# Design review: a nanobody against SpoVG

The target is the septation regulator SpoVG from Bacillota.

Target sequence: MDISVRIRKITREGAVKAIASVTIDEMFVIHDIKVIAGKTGDFVAMPSKKVPNGSYLDIVHPIHQEFRDIIFKAVMEEYEKAAGSSKTPVAM

Starting nanobody, numbered sequentially along the chain: QVQLVETGGGLVQAGGSLRLSCVASGGIFSNLALGWFRQAPGKERDFVAGIGWDGSQTYYQDSVKGRFTISRDNAKNTVYLQMNSLKPEDTAVYYCKAEEFDFETLEWVLDVWGRGTLVTVSS

Folding the sequences together gives this model.
């Protein structure tokens, strides 16, 4: 199973730091994956919609925890690479 | 309004273990990102551990990594901090923190603290 991540946008201000797309096996793409920075950590969030009780339901999501970890790690790694390359050049 | 109540603090010998609990009320727990912070006497409040909405994305201060484990149980509206291999430098008041993210506005809309629970680690 091949996972590729593309960072579509990087934002320096606000809670959302990046918007990403994840392509699975060159056959399926998930858009609007967010990297959200908070005081308790930076979190990857799947696209979601609000349900009547006020919580959020992911529109699409990995079923198995192992695959969820693979996707989230890949998104964070690509974000960190893209954020580093868009900064002032330094020896990294 | 979200309210947080920490329990589980106390006196423990170095090398021992404690489990802290933080029960949340007055909101939608699944919308909260949660964390633990601590404040030693005369120090500023420092990050210890954080956990995302799905319970799988966790973060740790380097000094506690491998010794502390954060977890959440959404059915009980509770976040936990399992503290193993405790050291005297872990002595502090431990605070639970909740942040609520609004996925429609893309903003953090709530930021609340618990009252804290004291952990004392004796040598």
């Amino acid at each position: 199973m091949d996972i590729s991540v593309r960072i579509r946008k990087i934002t320096r201000e606000g809670a959302v730091k990046a918007i990403a797309s994840v392509t699975i096996d060159e056959m399926f793409v998930i858009h609007d994956i967010k990297v959200i920075a908070g005081k308790t950590g930076d979190f990857v969030a799947m696209p979601s919609k609000k349900v009547p009780n006020g919580s959020y339901l992911d529109i699409v999501h990995p079923i198995h925890q192992e695959f969820r970890d693979i996707i989230f790690k890949a998104v964070m790694e690509e974000y960190e690479k893209a954020a580093g390359s868009s900064k002032t050049p330094v020896a990294m | 309004q979200v309210q947080l109540v920490e329990t589980g603090g106390g006196l423990v010998q170095a090398g021992g273990s404690l489990r802290l609990s933080c029960v949340a009320s007055g909101g939608i727990f699944s919308n909260l990102a949660l964390g633990w912070f601590r404040q030693a006497p005369g120090k500023e409040r420092d990050f210890v551990a954080g956990i995302g909405w799905d319970g799988s994305q966790t973060y740790y201060q380097d000094s506690v990594k491998g010794r502390f484990t954060i977890s959440r149980d959404n059915a009980k509206n509770t976040v936990y901090l399992q503290m193993n291999s405790l050291k005297p430098e872990d002595t502090a008041v431990y605070y639970c923190k909740a942040e609520e993210f609004d996925f429609e506005t893309l903003e953090w809309v709530l930021d609340v603290w618990g009252r804290g629970t004291l952990v004392t680690v004796s040598s």

All structures and effects on binding described here are computed by a model, and none has been measured in a laboratory.

## CDR1 near the target's Thr40

The first step puts alanine in place of the binder's Gly35, which only grazes target Thr40. The variant is a poorer predicted binder and is dropped. Ala35 makes no lasting contact, and the binder's Lys97 and Glu99 lose contacts around target Lys39, so the added methyl may disturb their placement.

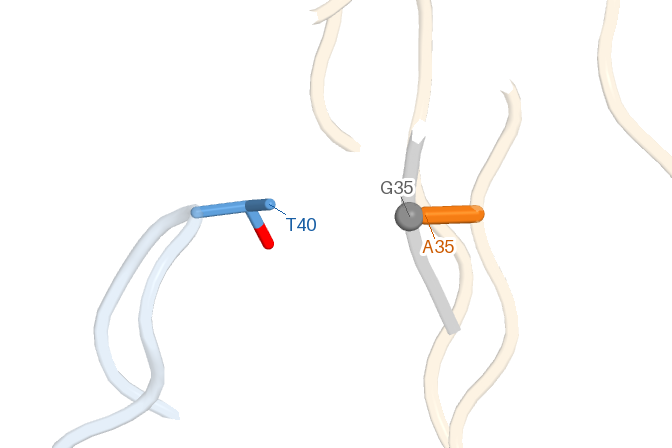
Alanine in place of Gly35 near target Thr40, with the old residue gray, the new one orange and the target blue. Dashes in these pictures mark polar contacts in a single prediction; only those that persist from model to model count as bonds in the text.

## CDR3 along the target's strands

Next come leucine in place of Glu104, which forms a salt bridge with target Lys50, and isoleucine in place of Trp108, which covers target Ile36 to Gly38 and hydrogen-bonds to the Ala37 backbone. This design is predicted to bind far more weakly. Leu104 has no steady partner, and Ile108 reaches only target Ala15. Either loss could account for the decline.

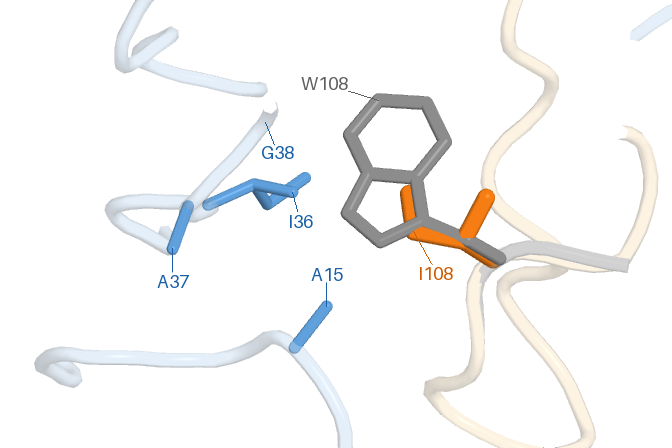
Isoleucine in place of Trp108, with target Ala15, Ile36, Ala37 and Gly38.

Aspartate in place of Leu106 changes a residue resting against target Val16 and Lys34. The result is a better predicted binder and becomes the best design so far. Asp106 keeps both contacts and adds a salt bridge to Lys34. Similar in size to leucine, it probably helps by bringing a complementary charge into the same space.

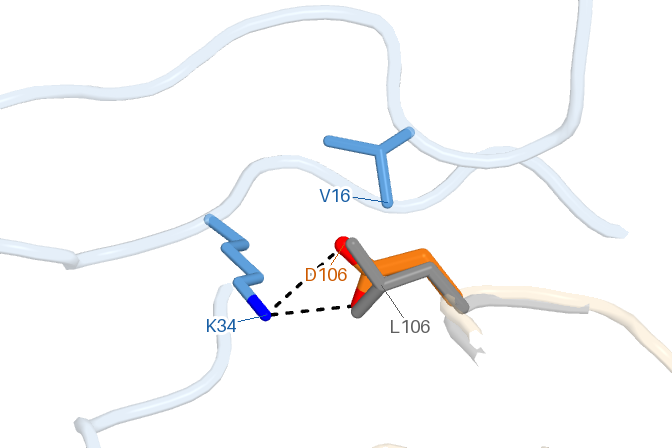
Aspartate in place of Leu106, with target Val16 and Lys34.

## The CDRs around the target's Phe43 and Tyr56

Methionine in place of Leu34 and valine in place of Ile51 alter residues that merely brush target Thr40 and, for Ile51, Phe43. Predicted binding is essentially unchanged, and neither is kept. Both new side chains remain marginal to the interface, which may explain the tolerance.

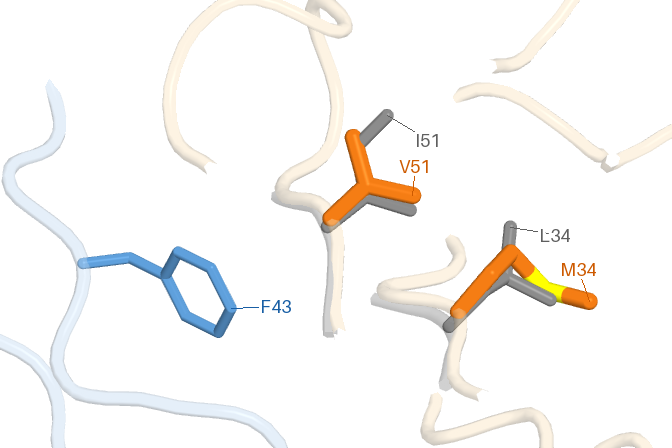
Valine in place of Ile51 and methionine in place of Leu34, with target Phe43.

The binder's Asn31 hydrogen-bonds to the backbone of target Gly54 and leans against Tyr56. Phenylalanine in place of Asn31 is tried with leucine in place of Asp106, the partner of target Lys34. By the model, this design is far less likely to bind. It cannot be reliably placed on the target. Since it differs from the starting nanobody only by Phe31, that bulky ring, unable to hydrogen-bond, is the likely problem.

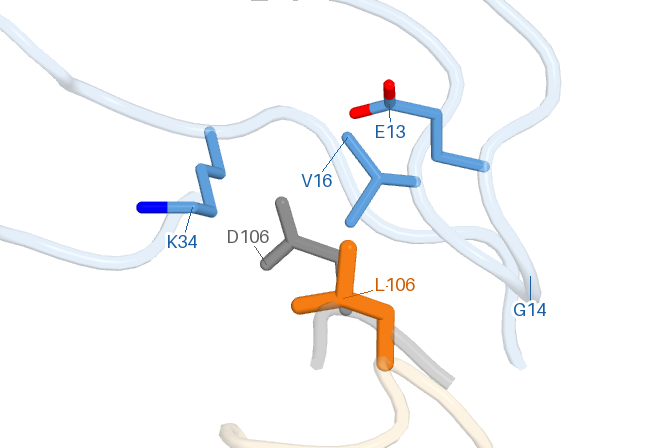
Leucine in place of Asp106, with target Val16 and Lys34.

Phenylalanine in place of Asn31 is then combined with tyrosine in place of Asp54, which pairs with target Arg68, and alanine in place of Thr58, which has no steady contact. The outcome is a far poorer predicted binder. Tyr54 gains hydrogen bonds to target Asp58 and the Met46 backbone but gives up the salt bridge, while Phe31 loses the bond to target Gly54. The new contacts apparently fail to offset the losses.

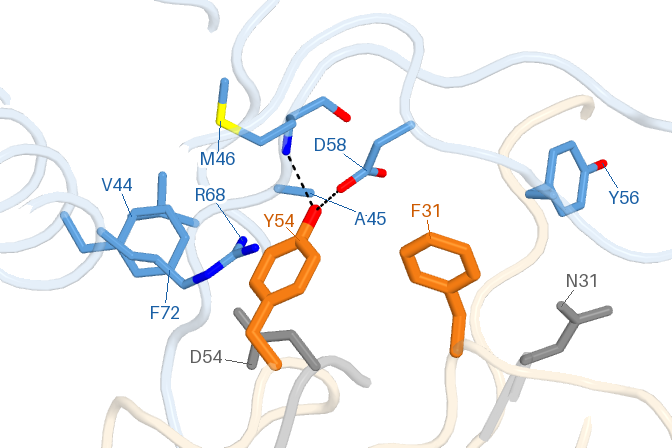
Tyrosine in place of Asp54 and phenylalanine in place of Asn31, with target Met46, Tyr56, Asp58 and Arg68.

Another step puts methionine in place of Tyr59, glutamine in place of Glu99 and isoleucine in place of Trp108. The original residues line the target from Ile36 to Phe43, each hydrogen-bonding to its backbone. Predicted binding is far weaker. No dependable pose emerges, perhaps because several anchors change together.

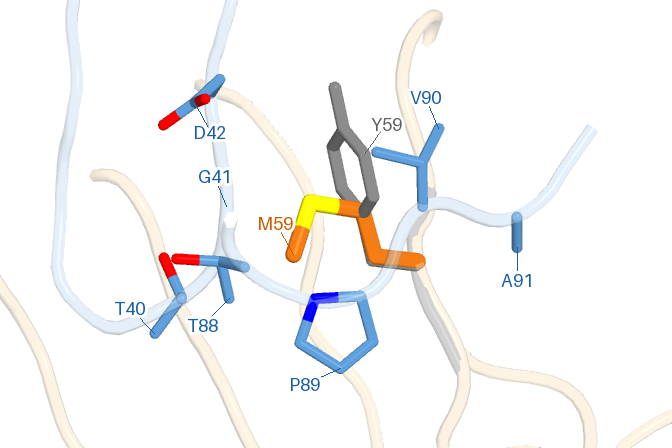
Methionine in place of Tyr59, overlaid on the earlier design's pose beside target Thr40, Gly41 and Asp42.

Phenylalanine in place of Asn31, tryptophan in place of Asp54 and methionine in place of Thr58 revisit the partners of target Gly54 and Arg68, plus a position without steady contact. The model rates this design far less likely to bind. Its placement is too uncertain for contacts to explain why, though every variant carrying Phe31 fares similarly.

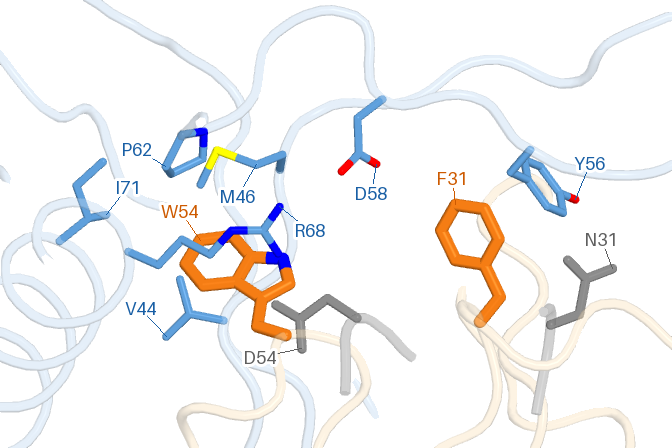
Tryptophan in place of Asp54 and phenylalanine in place of Asn31, with target Tyr56, Asp58 and Arg68.

## The target's Asn53 to Ser55 and Lys39 to Phe43

Asparagine in place of Ile28 changes a CDR1 residue lying against target Gly54 and Ser55. This single substitution gives a far poorer predicted binder. Asn28 still touches Ser55 and hydrogen-bonds to the backbone of target Asn53, but leaves Gly54. Isoleucine's nonpolar fit seems worth more than the new bond.

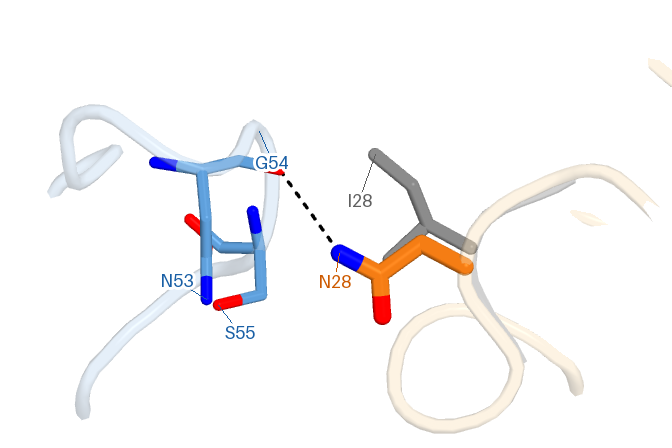
Asparagine in place of Ile28, with target Asn53, Gly54 and Ser55.

Valine in place of Asn31, leucine in place of Tyr59 and serine in place of Lys97 alter the contacts with target Gly54 and Tyr56, Gly41 to Phe43, and Lys39, respectively. The design is predicted to bind far more weakly. Val31 touches only target Ser55, Leu59 only Gly41, and Ser97 scarcely reaches Lys39. Lost packing and backbone hydrogen bonds plausibly share the blame.

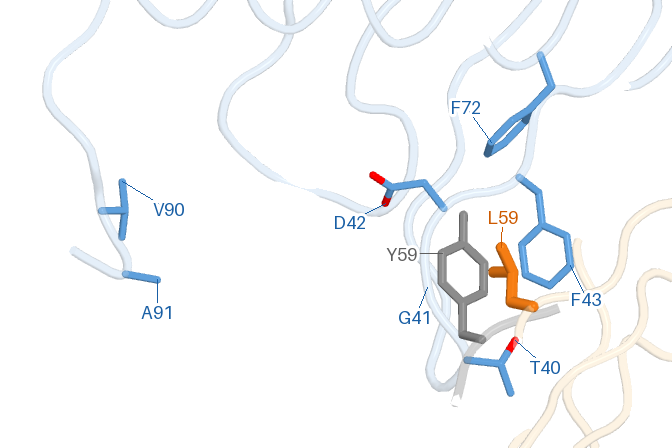
Leucine in place of Tyr59, with target Gly41, Asp42 and Phe43.

Tyrosine in place of Ile28, beside target Gly54 and Ser55, comes with aspartate in place of Lys97, which sits against the like-charged target Lys39. The pair makes a poorer predicted binder. Asp97 does form a salt bridge with Lys39, and Tyr28 bonds to the backbone of target Asn53. However, the binder's Asn31, Trp53 and Gln57 each lose a packing partner, suggesting a costly shift elsewhere.

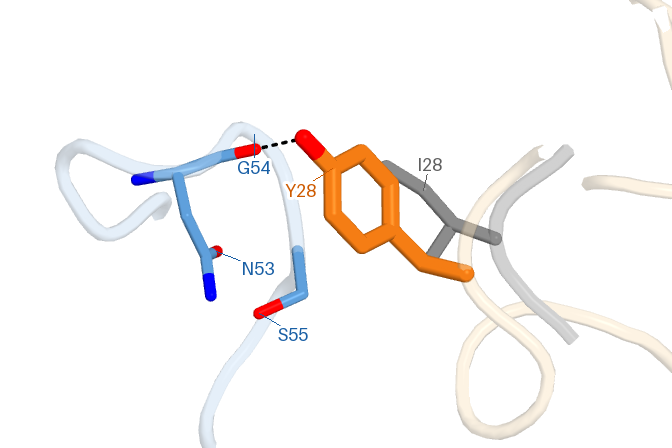
Tyrosine in place of Ile28, with target Asn53, Gly54 and Ser55.

Still working from the Asp106 design, the next step puts lysine in place of Tyr59, which spans target Gly41 to Phe43, and arginine in place of Lys97, beside target Lys39. It is predicted to bind more tightly and becomes the best design so far. Lys59 only skims Gly41, while Arg97 stays against Lys39 without the close approach of like charges. Eased repulsion may contribute, but neither substitution is tested alone.

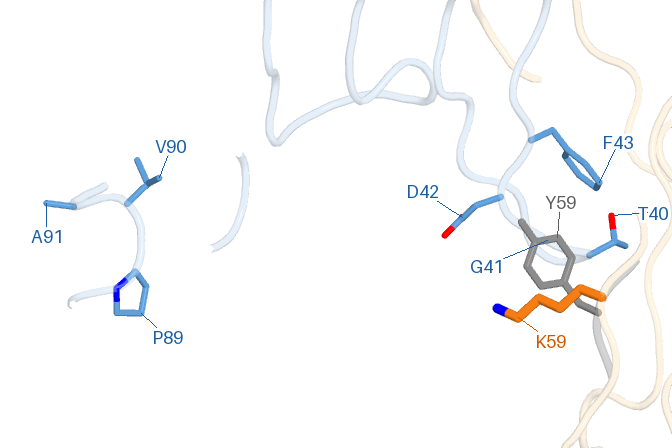
Lysine in place of Tyr59, with target Gly41, Asp42 and Phe43.

## The surface surrounding the target's Phe43

Valine in place of Ala33 and serine in place of Gly52 enlarge residues that respectively touch and graze target Phe43. With them comes threonine in place of Ser56, which contacts target Gln65 and Arg68. This design is more likely to bind, by the model, and all three substitutions carry forward. Val33 now also reaches target Thr40, Ser52 settles against Phe43, and Thr56 preserves the old contacts. The binder's Lys59 also engages target Phe43 and the Asp42 backbone. A snugger fit around Phe43 may explain the joint gain.

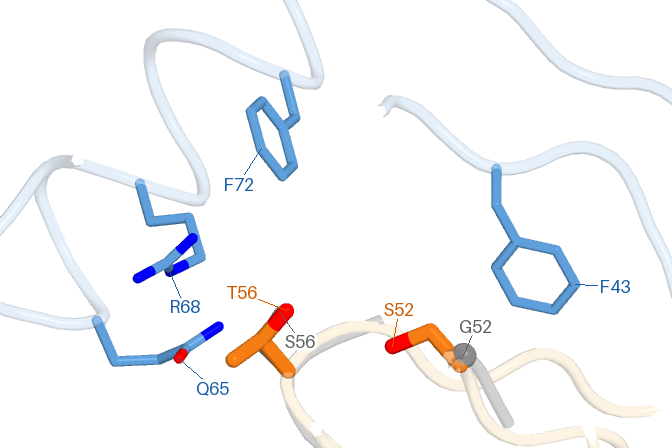
Threonine in place of Ser56 and serine in place of Gly52, with target Phe43, Gln65 and Arg68.

Phenylalanine in place of Leu34, at the fringe of target Thr40, accompanies tyrosine in place of Lys59, now touching target Asp42 and Phe43. The variant is predicted to bind more weakly. Tyr59 recovers its earlier contacts and Phe34 stays peripheral, but the binder's Trp53 leaves target Ala45 and its Glu99 loses a bond to Thr40. Either larger side chain could be displacing its neighbors.

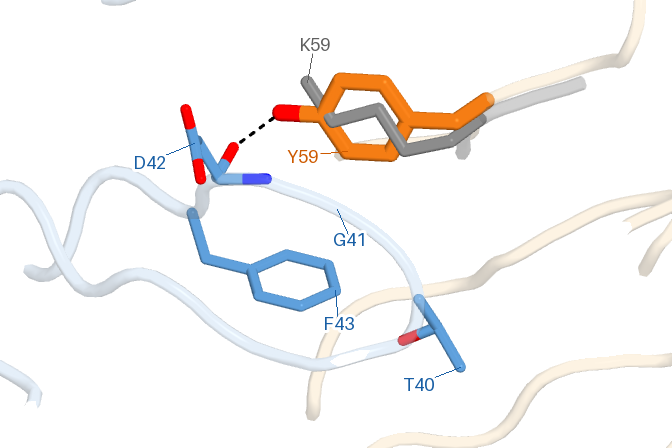
Tyrosine in place of Lys59, with target Thr40 to Phe43.

Serine in place of Gly50, which brushes target Thr40 and Phe43, is paired with tyrosine in place of Phe103, which nestles among target Ile36, Ala45 and Tyr56. The result is a far poorer predicted binder. Ser50 hydrogen-bonds to Thr40 as the binder's Glu99 loses its bonds there, and Tyr103 trades target Ile36 for Ser48. Competition for Thr40 and a hydroxyl in a largely nonpolar site are both possible causes.

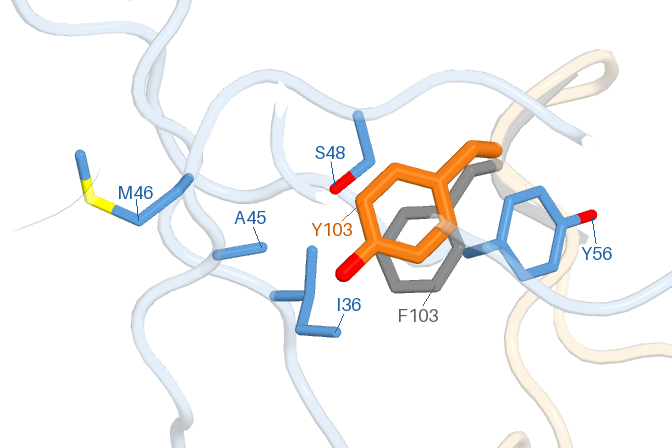
Tyrosine in place of Phe103, with target Ile36, Ala45, Ser48 and Tyr56.

Alanine in place of Ser30, which hardly meets target Ser55, comes with arginine in place of both Ser52 and Lys59, which lie against target Phe43. By the model, binding is far less likely. Both arginines find backbone hydrogen bonds, but Arg52 approaches the positive target Arg68, and Arg59 moves from target Asp42 and Phe43 to Thr40 and Gly41. Repulsion and crowding probably outweigh the new bonds.

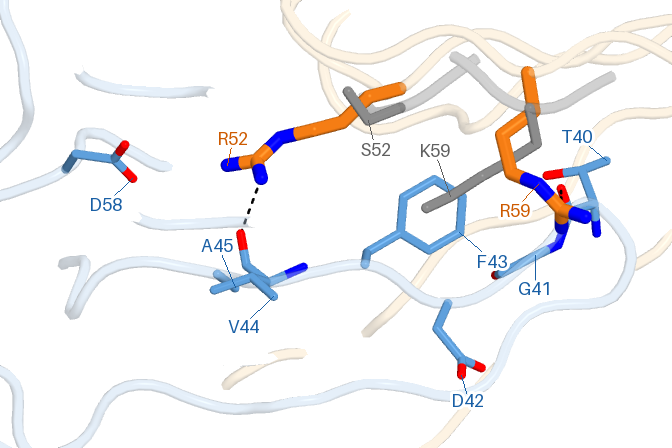
Arginine in place of Lys59 and Ser52, with target Thr40 to Ala45.

## The whole interface

The best design overall carries Val33, Ser52, Thr56, Lys59, Arg97 and Asp106. It is a far better predicted binder than the starting nanobody, and its interface is modelled with confidence.

Final sequence: QVQLVETGGGLVQAGGSLRLSCVASGGIFSNLVLGWFRQAPGKERDFVAGISWDGTQTKYQDSVKGRFTISRDNAKNTVYLQMNSLKPEDTAVYYCRAEEFDFETDEWVLDVWGRGTLVTVSS

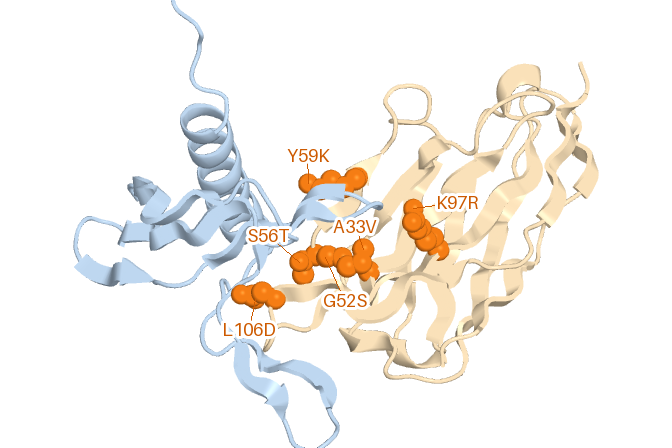
The final complex, with the target pale blue, the binder pale orange and side chains that differ from the start as orange spheres.

The predictions favor aspartate at binder position 106, facing target Lys34, and isoleucine over asparagine at 28, against target Gly54 and Ser55. They also prefer glycine to alanine at 35. Single substitutions support these choices.

The remaining preferences come mostly from combined substitutions. In CDR3, the model favors aromatic Phe103 and Trp108 over target Ile36, acidic Glu104 opposite target Lys50, and Glu99 hydrogen-bonding to the target's Lys39 and Thr40, with Arg97 alongside. Around target Phe43, it favors the compact Val33 and Ser52 together with Lys59, while polar Asn31 holds the backbone of target Gly54.

Changes to avoid, by these predictions, include a bulky ring at binder position 31, arginine at 52 near target Arg68, and anything that pulls Glu99 from its loop. A new hydrogen bond or salt bridge often fails to improve predicted binding when established contacts are lost with it.